A binder for this site on prefoldin subunit 2 from Pucciniales has to deal with mixed chemistry. Helices present arginines, aspartates and glutamines alongside small nonpolar patches and a tyrosine ring, while a nearby loop offers bare backbone.

Target sequence: MATPRPSNQELVQTVRSLREEIRTLDAKASQLDRDLEEYGVVMDTLKKAEPDRKCFRLVGGVLVGRTVKEILPGLEQQRSNIDEVLKSLASHYQKKSVELQEYQQKWNIKITTAPS

Starting nanobody (VHH): QVQLVESGGGSVQAGGSLRLSCVASGDISSISTMGWFRQAPGKEREGVAALRTAAGIVYYADSVKGRFTVSLDNAKNTVYLQMNSLKPEDTALYYCAARKYYRSSSDPYGGFDYWGQGTQVTVSA

This is the structural model for those sequences.
């Protein structure tokens, strides 16, 4: 059974809402991607050092003196956690993008780009 | 499995305008980003603009901001690059490109999977 076409106002509102959700996911993912890059740089530097070399690391804003071998596992876990969140956000982004595309195809809605 | 066909290139004098078109066909439902790239003779290919198709966000290279505009006509599966105030430095082979599936990245010009054949833009002084 075909549903009646929503009003133009409803169509515009639904598209705006879906696009805003998608933009929020993109912004969160972009920030976490920058965080992931920072972890990568720090970890690459530490992997070149001797495992027993003593260094200072910020842990919750407190400077702590520990060896490289003591620090690396925690950083690896934090980077892994961020990567898992990024995969989840990418999945949500893709699902919402398909939802928007199907909505626009169903009702023959033309996409507009943001002003440059 | 995505095909991209550029058109609209040509020769113009400095200060002129051109509009490039890129028609996408094939399995286009999975495209997350459309991009425009260019390669001048003897130079590496560089990103010009990238459009997140679902979000409607456009990124521009600094060298083209204020002069180039990207738009999308989803009914025709066509992305446009409007190039105004053209300079001789804009002379290049221009490519349309597409990235499948969303990937988080701080580089809006990375990871493009599909490429068009290119269309030549020549700007004479």

All structures and effects on binding described here are computed by a model, not measured. Residues are numbered sequentially along each chain, not by an antibody scheme.

At the start, the binder's CDR2 forms a salt bridge from Arg52 to target Asp26. In CDR3, Tyr102 hydrogen-bonds to the same aspartate and lies against target Ala29, Ala90 and Tyr93. Framework residues Leu72 and Asn74 meet the target loop at Ile111. Each design is built on and compared with the parent sequence, meaning the best so far.

With serine in place of Arg52 and aspartate in place of Ser104, predicted affinity falls sharply, and no reliable pose emerges. The salt bridge to target Asp26 is removed, and a negative charge arrives in CDR3 beside target Ala29, between two target aspartates. Either could be responsible.

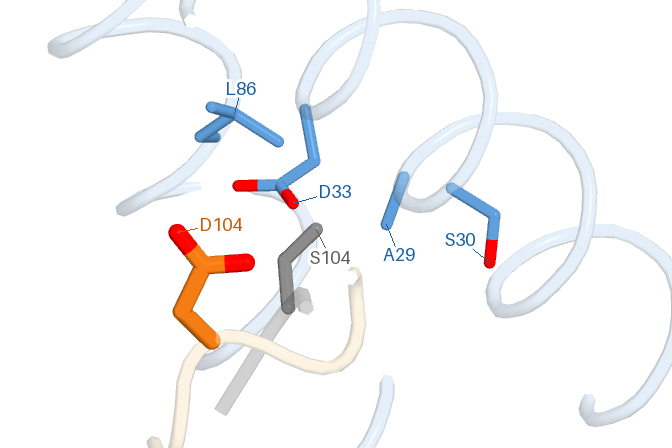
Aspartate in place of Ser104, overlaid on the parent pose near target Ala29 and Asp33, with the old side chain gray, the new one orange and target residues blue. Only one of the repeated predictions is pictured each time, with dashes for its possible hydrogen bonds; some don't hold up in repeat predictions, and the text doesn't count them.

Tryptophan in place of Tyr102, with aspartate in place of Ser106, gives a much poorer predicted binder that cannot be placed with confidence. Tryptophan lacks the tyrosine hydroxyl and may be too bulky, while the new aspartate may be repelled by target Asp33 and Glu37, which Ser106 grazes.

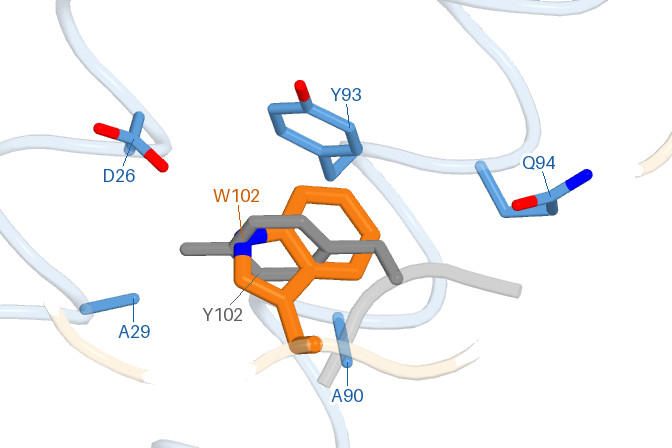
Tryptophan in place of Tyr102, overlaid on the parent pose among target Asp26, Ala90 and Tyr93.

Leucine in place of Gly56 is predicted to strengthen binding. The CDR2 glycine makes a backbone hydrogen bond with target Ala114, whereas leucine rests against target Arg19 and Thr113, probably covering their nonpolar portions. Binder Leu72 and Asn74 also gain backbone pairing with the target loop, although Leu51 and Leu72 lose packing there. Leu56 is carried forward.

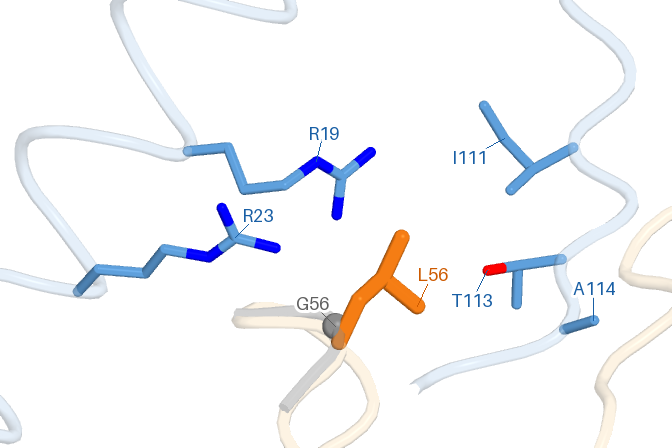
Leucine in place of Gly56, with target Arg19, Thr113 and Ala114.

Isoleucine in place of Ala54, together with leucine in place of Tyr102, makes predicted affinity fall steeply and leaves the pose uncertain. Ala54 fits against target Ile22 and Ser97, where a branched side chain may lack room. Leucine, for its part, cannot reproduce the tyrosine's hydrogen bond to target Asp26.

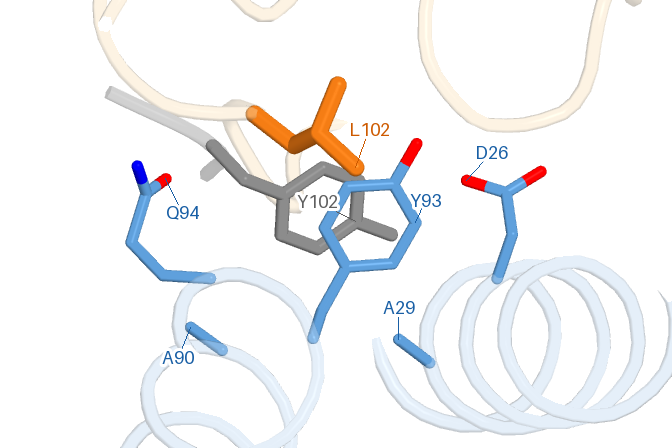
Leucine in place of Tyr102, overlaid on the parent pose near target Asp26, Ala29 and Tyr93.

A design with glutamine in place of Tyr102 and alanine in place of Ser104 is a far poorer predicted binder, with no dependable pose. Ser104 only brushes the target, so suspicion falls on the glutamine, which can hydrogen-bond but has no ring to set against target Ala90 and Tyr93.

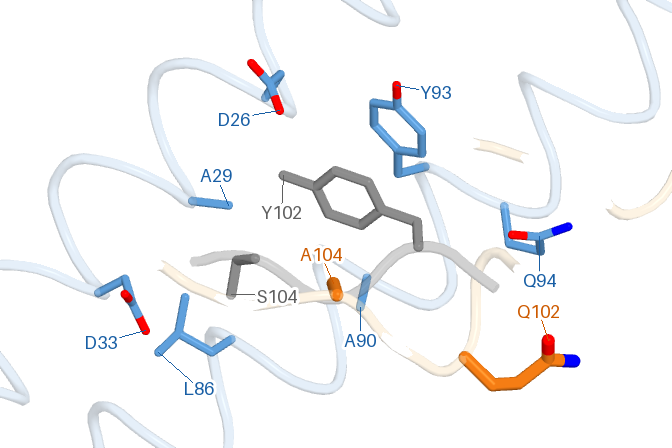
Glutamine in place of Tyr102 and alanine in place of Ser104, overlaid on the parent pose near target Asp26, Asp33 and Tyr93.

Phenylalanine in place of Leu56 and leucine in place of Ser105 are predicted to weaken binding greatly. The pose is unreliable, but a rigid ring may not fit where Leu56 meets target Arg19 and Thr113. A leucine may also be ill suited to target Ser30 and Asp33, the polar residues that Ser105 skims.

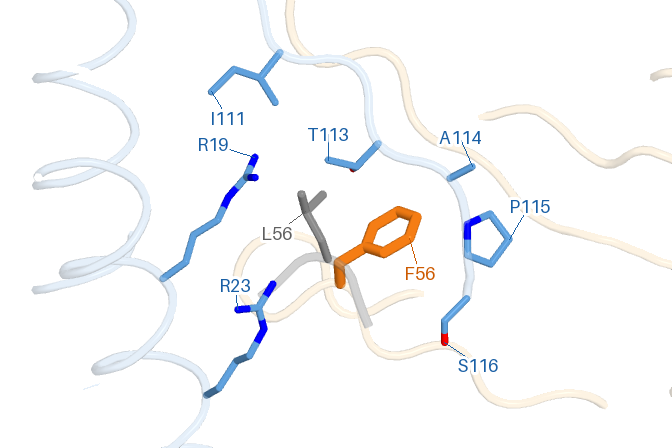
Phenylalanine in place of Leu56, with target Arg19, Arg23 and Thr113.

With isoleucine in place of Ala54 and leucine in place of Ile57, predicted affinity falls a long way and no clear pose remains. Ile57 has only glancing contact with target Arg23 and Asp26. Both designs containing Ile54 fare badly, which suggests crowding near target Ile22, although neither tests it alone.

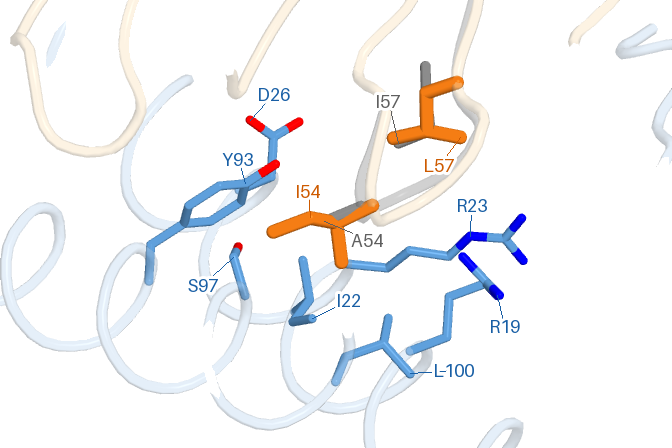
Isoleucine in place of Ala54 and leucine in place of Ile57, overlaid on the parent pose near target Ile22, Arg23 and Ser97.

Glycine in place of Tyr102, paired with tyrosine in place of Ser106, yields a much poorer predicted binder of uncertain placement. Glycine gives up all of the ring's packing. In the parent sequence, Ser106 hydrogen-bonds with target Asp33 and Glu37, an arrangement that a large ring could disturb.

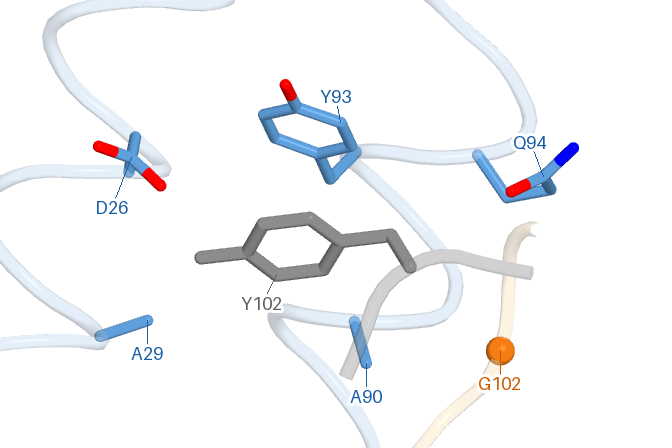
Glycine in place of Tyr102, overlaid on the parent pose near target Asp26, Ala90 and Tyr93.

Serine in place of Thr53 and alanine in place of Ser105 are predicted to weaken binding severely, leaving no trustworthy pose. Thr53 scarcely reaches target Arg19, and Ser105 has equally little contact with target Ser30 and Asp33. The contacts do not explain so large a loss.

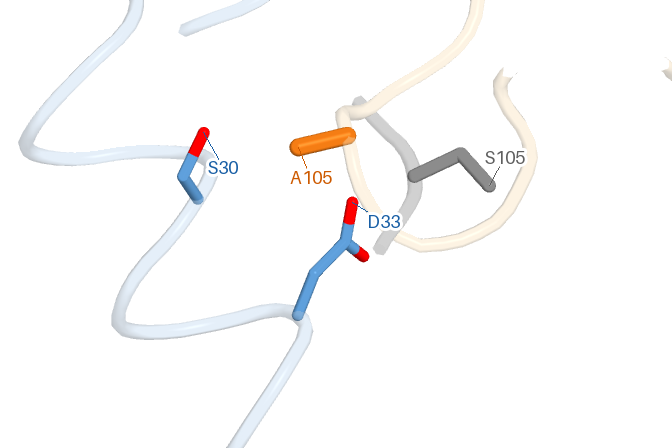
Alanine in place of Ser105, with target Ser30 and Asp33.

With leucine in place of Ser29 and tyrosine in place of Ser104, predicted affinity rises. In CDR1, a backbone hydrogen bond to target Gln101 gives way to packing against that residue. Where Ser104 hardly reaches the helix, tyrosine covers target Ala29, Ser30 and Asp33 and hydrogen-bonds to Asp26, as suits a ring with a polar tip. Binder Tyr101 also gains contact with target Gln94. The two mutations cannot be credited separately, and both join the parent sequence.

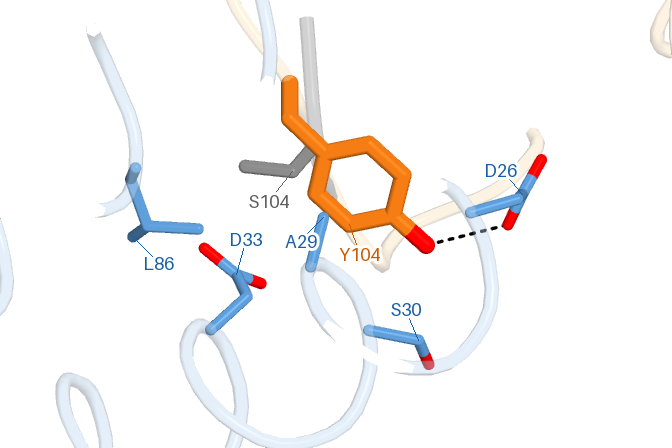
Tyrosine in place of Ser104, with target Asp26, Ala29, Ser30 and Asp33.

Arginine in place of Val58 and serine in place of Gly110 produce a better predicted binder. Val58 leans on target Pro115, whereas arginine merely grazes target Thr113, and binder position 110 has no lasting contact before or after. The benefit may be indirect, since binder Ile57, Leu72 and Tyr101 gain packing against target Asp26, Ile111 and Tyr93, respectively. Both mutations are kept.

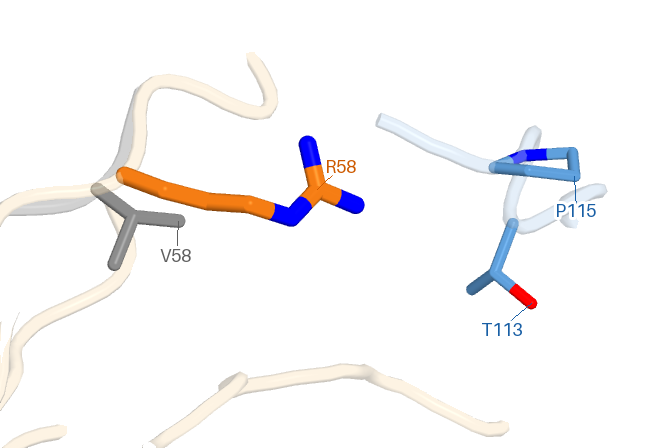
Arginine in place of Val58, with target Thr113 and Pro115.

Arginine in place of Ser105 leaves predicted affinity essentially unchanged. Like serine, it only brushes target Asp33, and the opposite charges form no salt bridge. The framework gains contacts with target Thr113 and Pro115 but loses packing at Ile111. The parent sequence keeps Ser105.

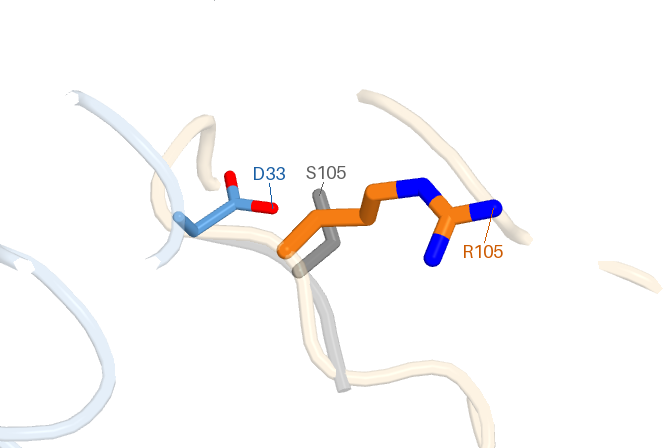
Arginine in place of Ser105, beside target Asp33.

Leucine in place of Tyr101 and arginine in place of Ser106 are predicted to weaken binding markedly. Tyr101 lies along target Tyr93, Gln94 and Ser97 and hydrogen-bonds to Gln101. The mutant adopts a different pose, with its leucine against target Arg19, Ile22 and Arg23. Arg106 exchanges the serine's hydrogen bonds to target Asp33 for a salt bridge, which does not rescue the design.

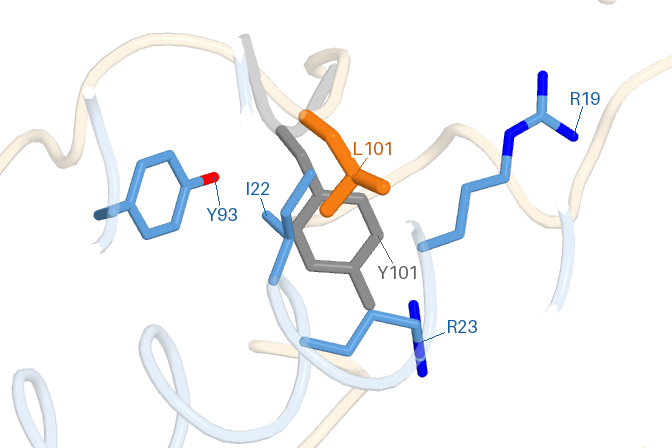
Leucine in place of Tyr101, with the parent overlaid on the new pose near target Arg19, Ile22, Arg23 and Tyr93.

Combining leucine in place of Tyr101 with isoleucine in place of Tyr102 gives a far poorer predicted binder. Of its predecessor's contacts, Leu101 keeps only target Gln94, and binder Tyr104 loses its hydrogen bonds to the target backbone. Tyr102 has no stable contact in this parent sequence, and isoleucine just skims target Gln94, so losing Tyr101 is the likelier cause.

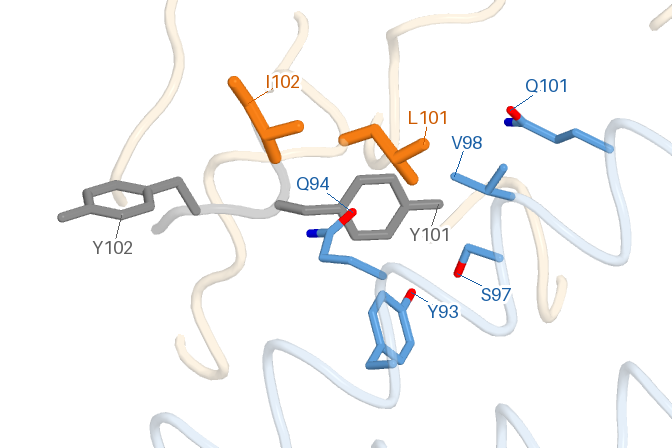
Leucine in place of Tyr101 and isoleucine in place of Tyr102, with target Tyr93, Gln94 and Gln101.

With aspartate in place of Ala54 and arginine in place of Ile57, predicted affinity falls heavily and the pose is unresolved. Aspartate may bury a charge where alanine meets target Ile22. Arginine replaces a side chain resting on target Asp26 and might be repelled by target Arg23 nearby.

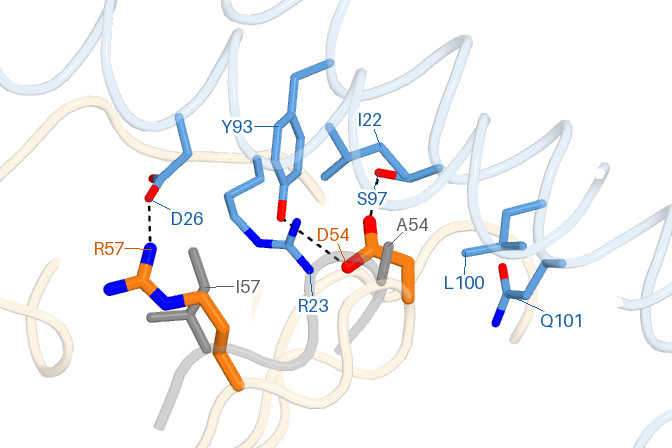
Aspartate in place of Ala54 and arginine in place of Ile57, with target Ile22, Arg23 and Asp26.

Glutamate in place of Ala55 and histidine in place of Tyr104 make a much poorer predicted binder, with no convincing pose. Glutamate might be expected to suit target Arg23, but it could disturb the backbone hydrogen bond that Ala55 makes there. Histidine may be too short to match the tyrosine's bonds with target Asp26 and Ser30.

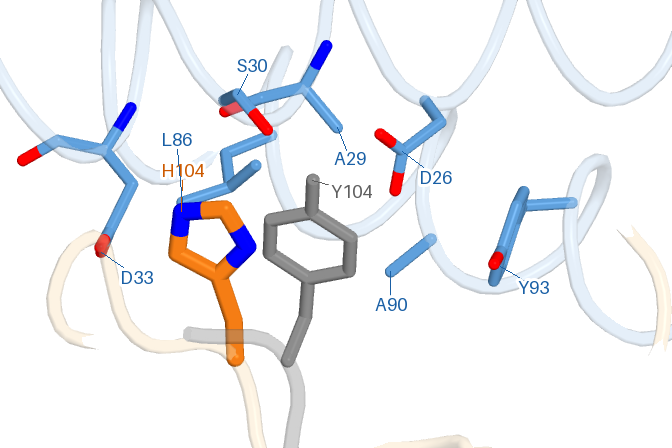
Histidine in place of Tyr104, overlaid on the parent pose near target Asp26, Ser30 and Tyr93.

The best design overall carries Leu29, Leu56, Arg58, Tyr104 and Ser110. It is a far better predicted binder than the starting nanobody, and its interface is modelled with confidence.

Final sequence: QVQLVESGGGSVQAGGSLRLSCVASGDILSISTMGWFRQAPGKEREGVAALRTAALIRYYADSVKGRFTVSLDNAKNTVYLQMNSLKPEDTALYYCAARKYYRYSSDPYSGFDYWGQGTQVTVSA

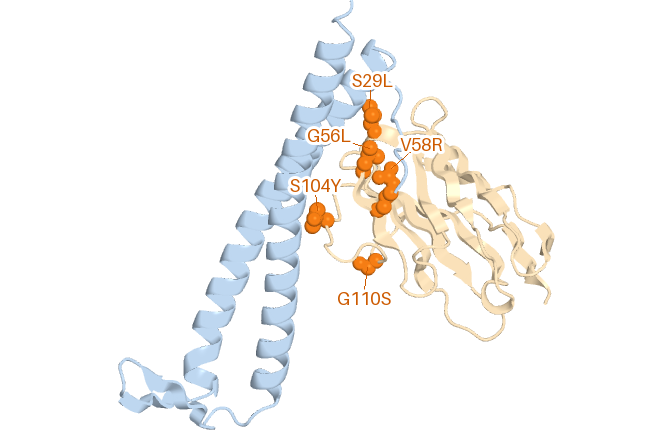
The whole final complex, with the target pale blue, the binder pale orange and the side chains that differ from the start as orange spheres.

Against this target, the predictions favor CDR3 tyrosines that both pack and hydrogen-bond along the helices: Tyr101 from target Tyr93 to Gln101, and Tyr104 from target Asp26 to Asp33, with a small polar Ser106 alongside. In CDR2, they favor Arg52 opposite target Asp26, alanines at 54 and 55 making backbone hydrogen bonds with the target arginines, and aliphatic side chains at 56 and 57. Leu56 is the only improvement isolated by a single mutation. Binder Leu29 covers target Gln101, while framework Leu72 and Asn74 hold the target loop around Ile111.

The predictions argue against bulk or charge at binder positions 54 and 55, phenylalanine at 56, acidic residues facing the target's aspartates, and replacement of the tyrosines at 101, 102 and 104. These cautions all come from paired mutations, so each is an inference, and even mild changes at the rim of the interface can be costly in the model.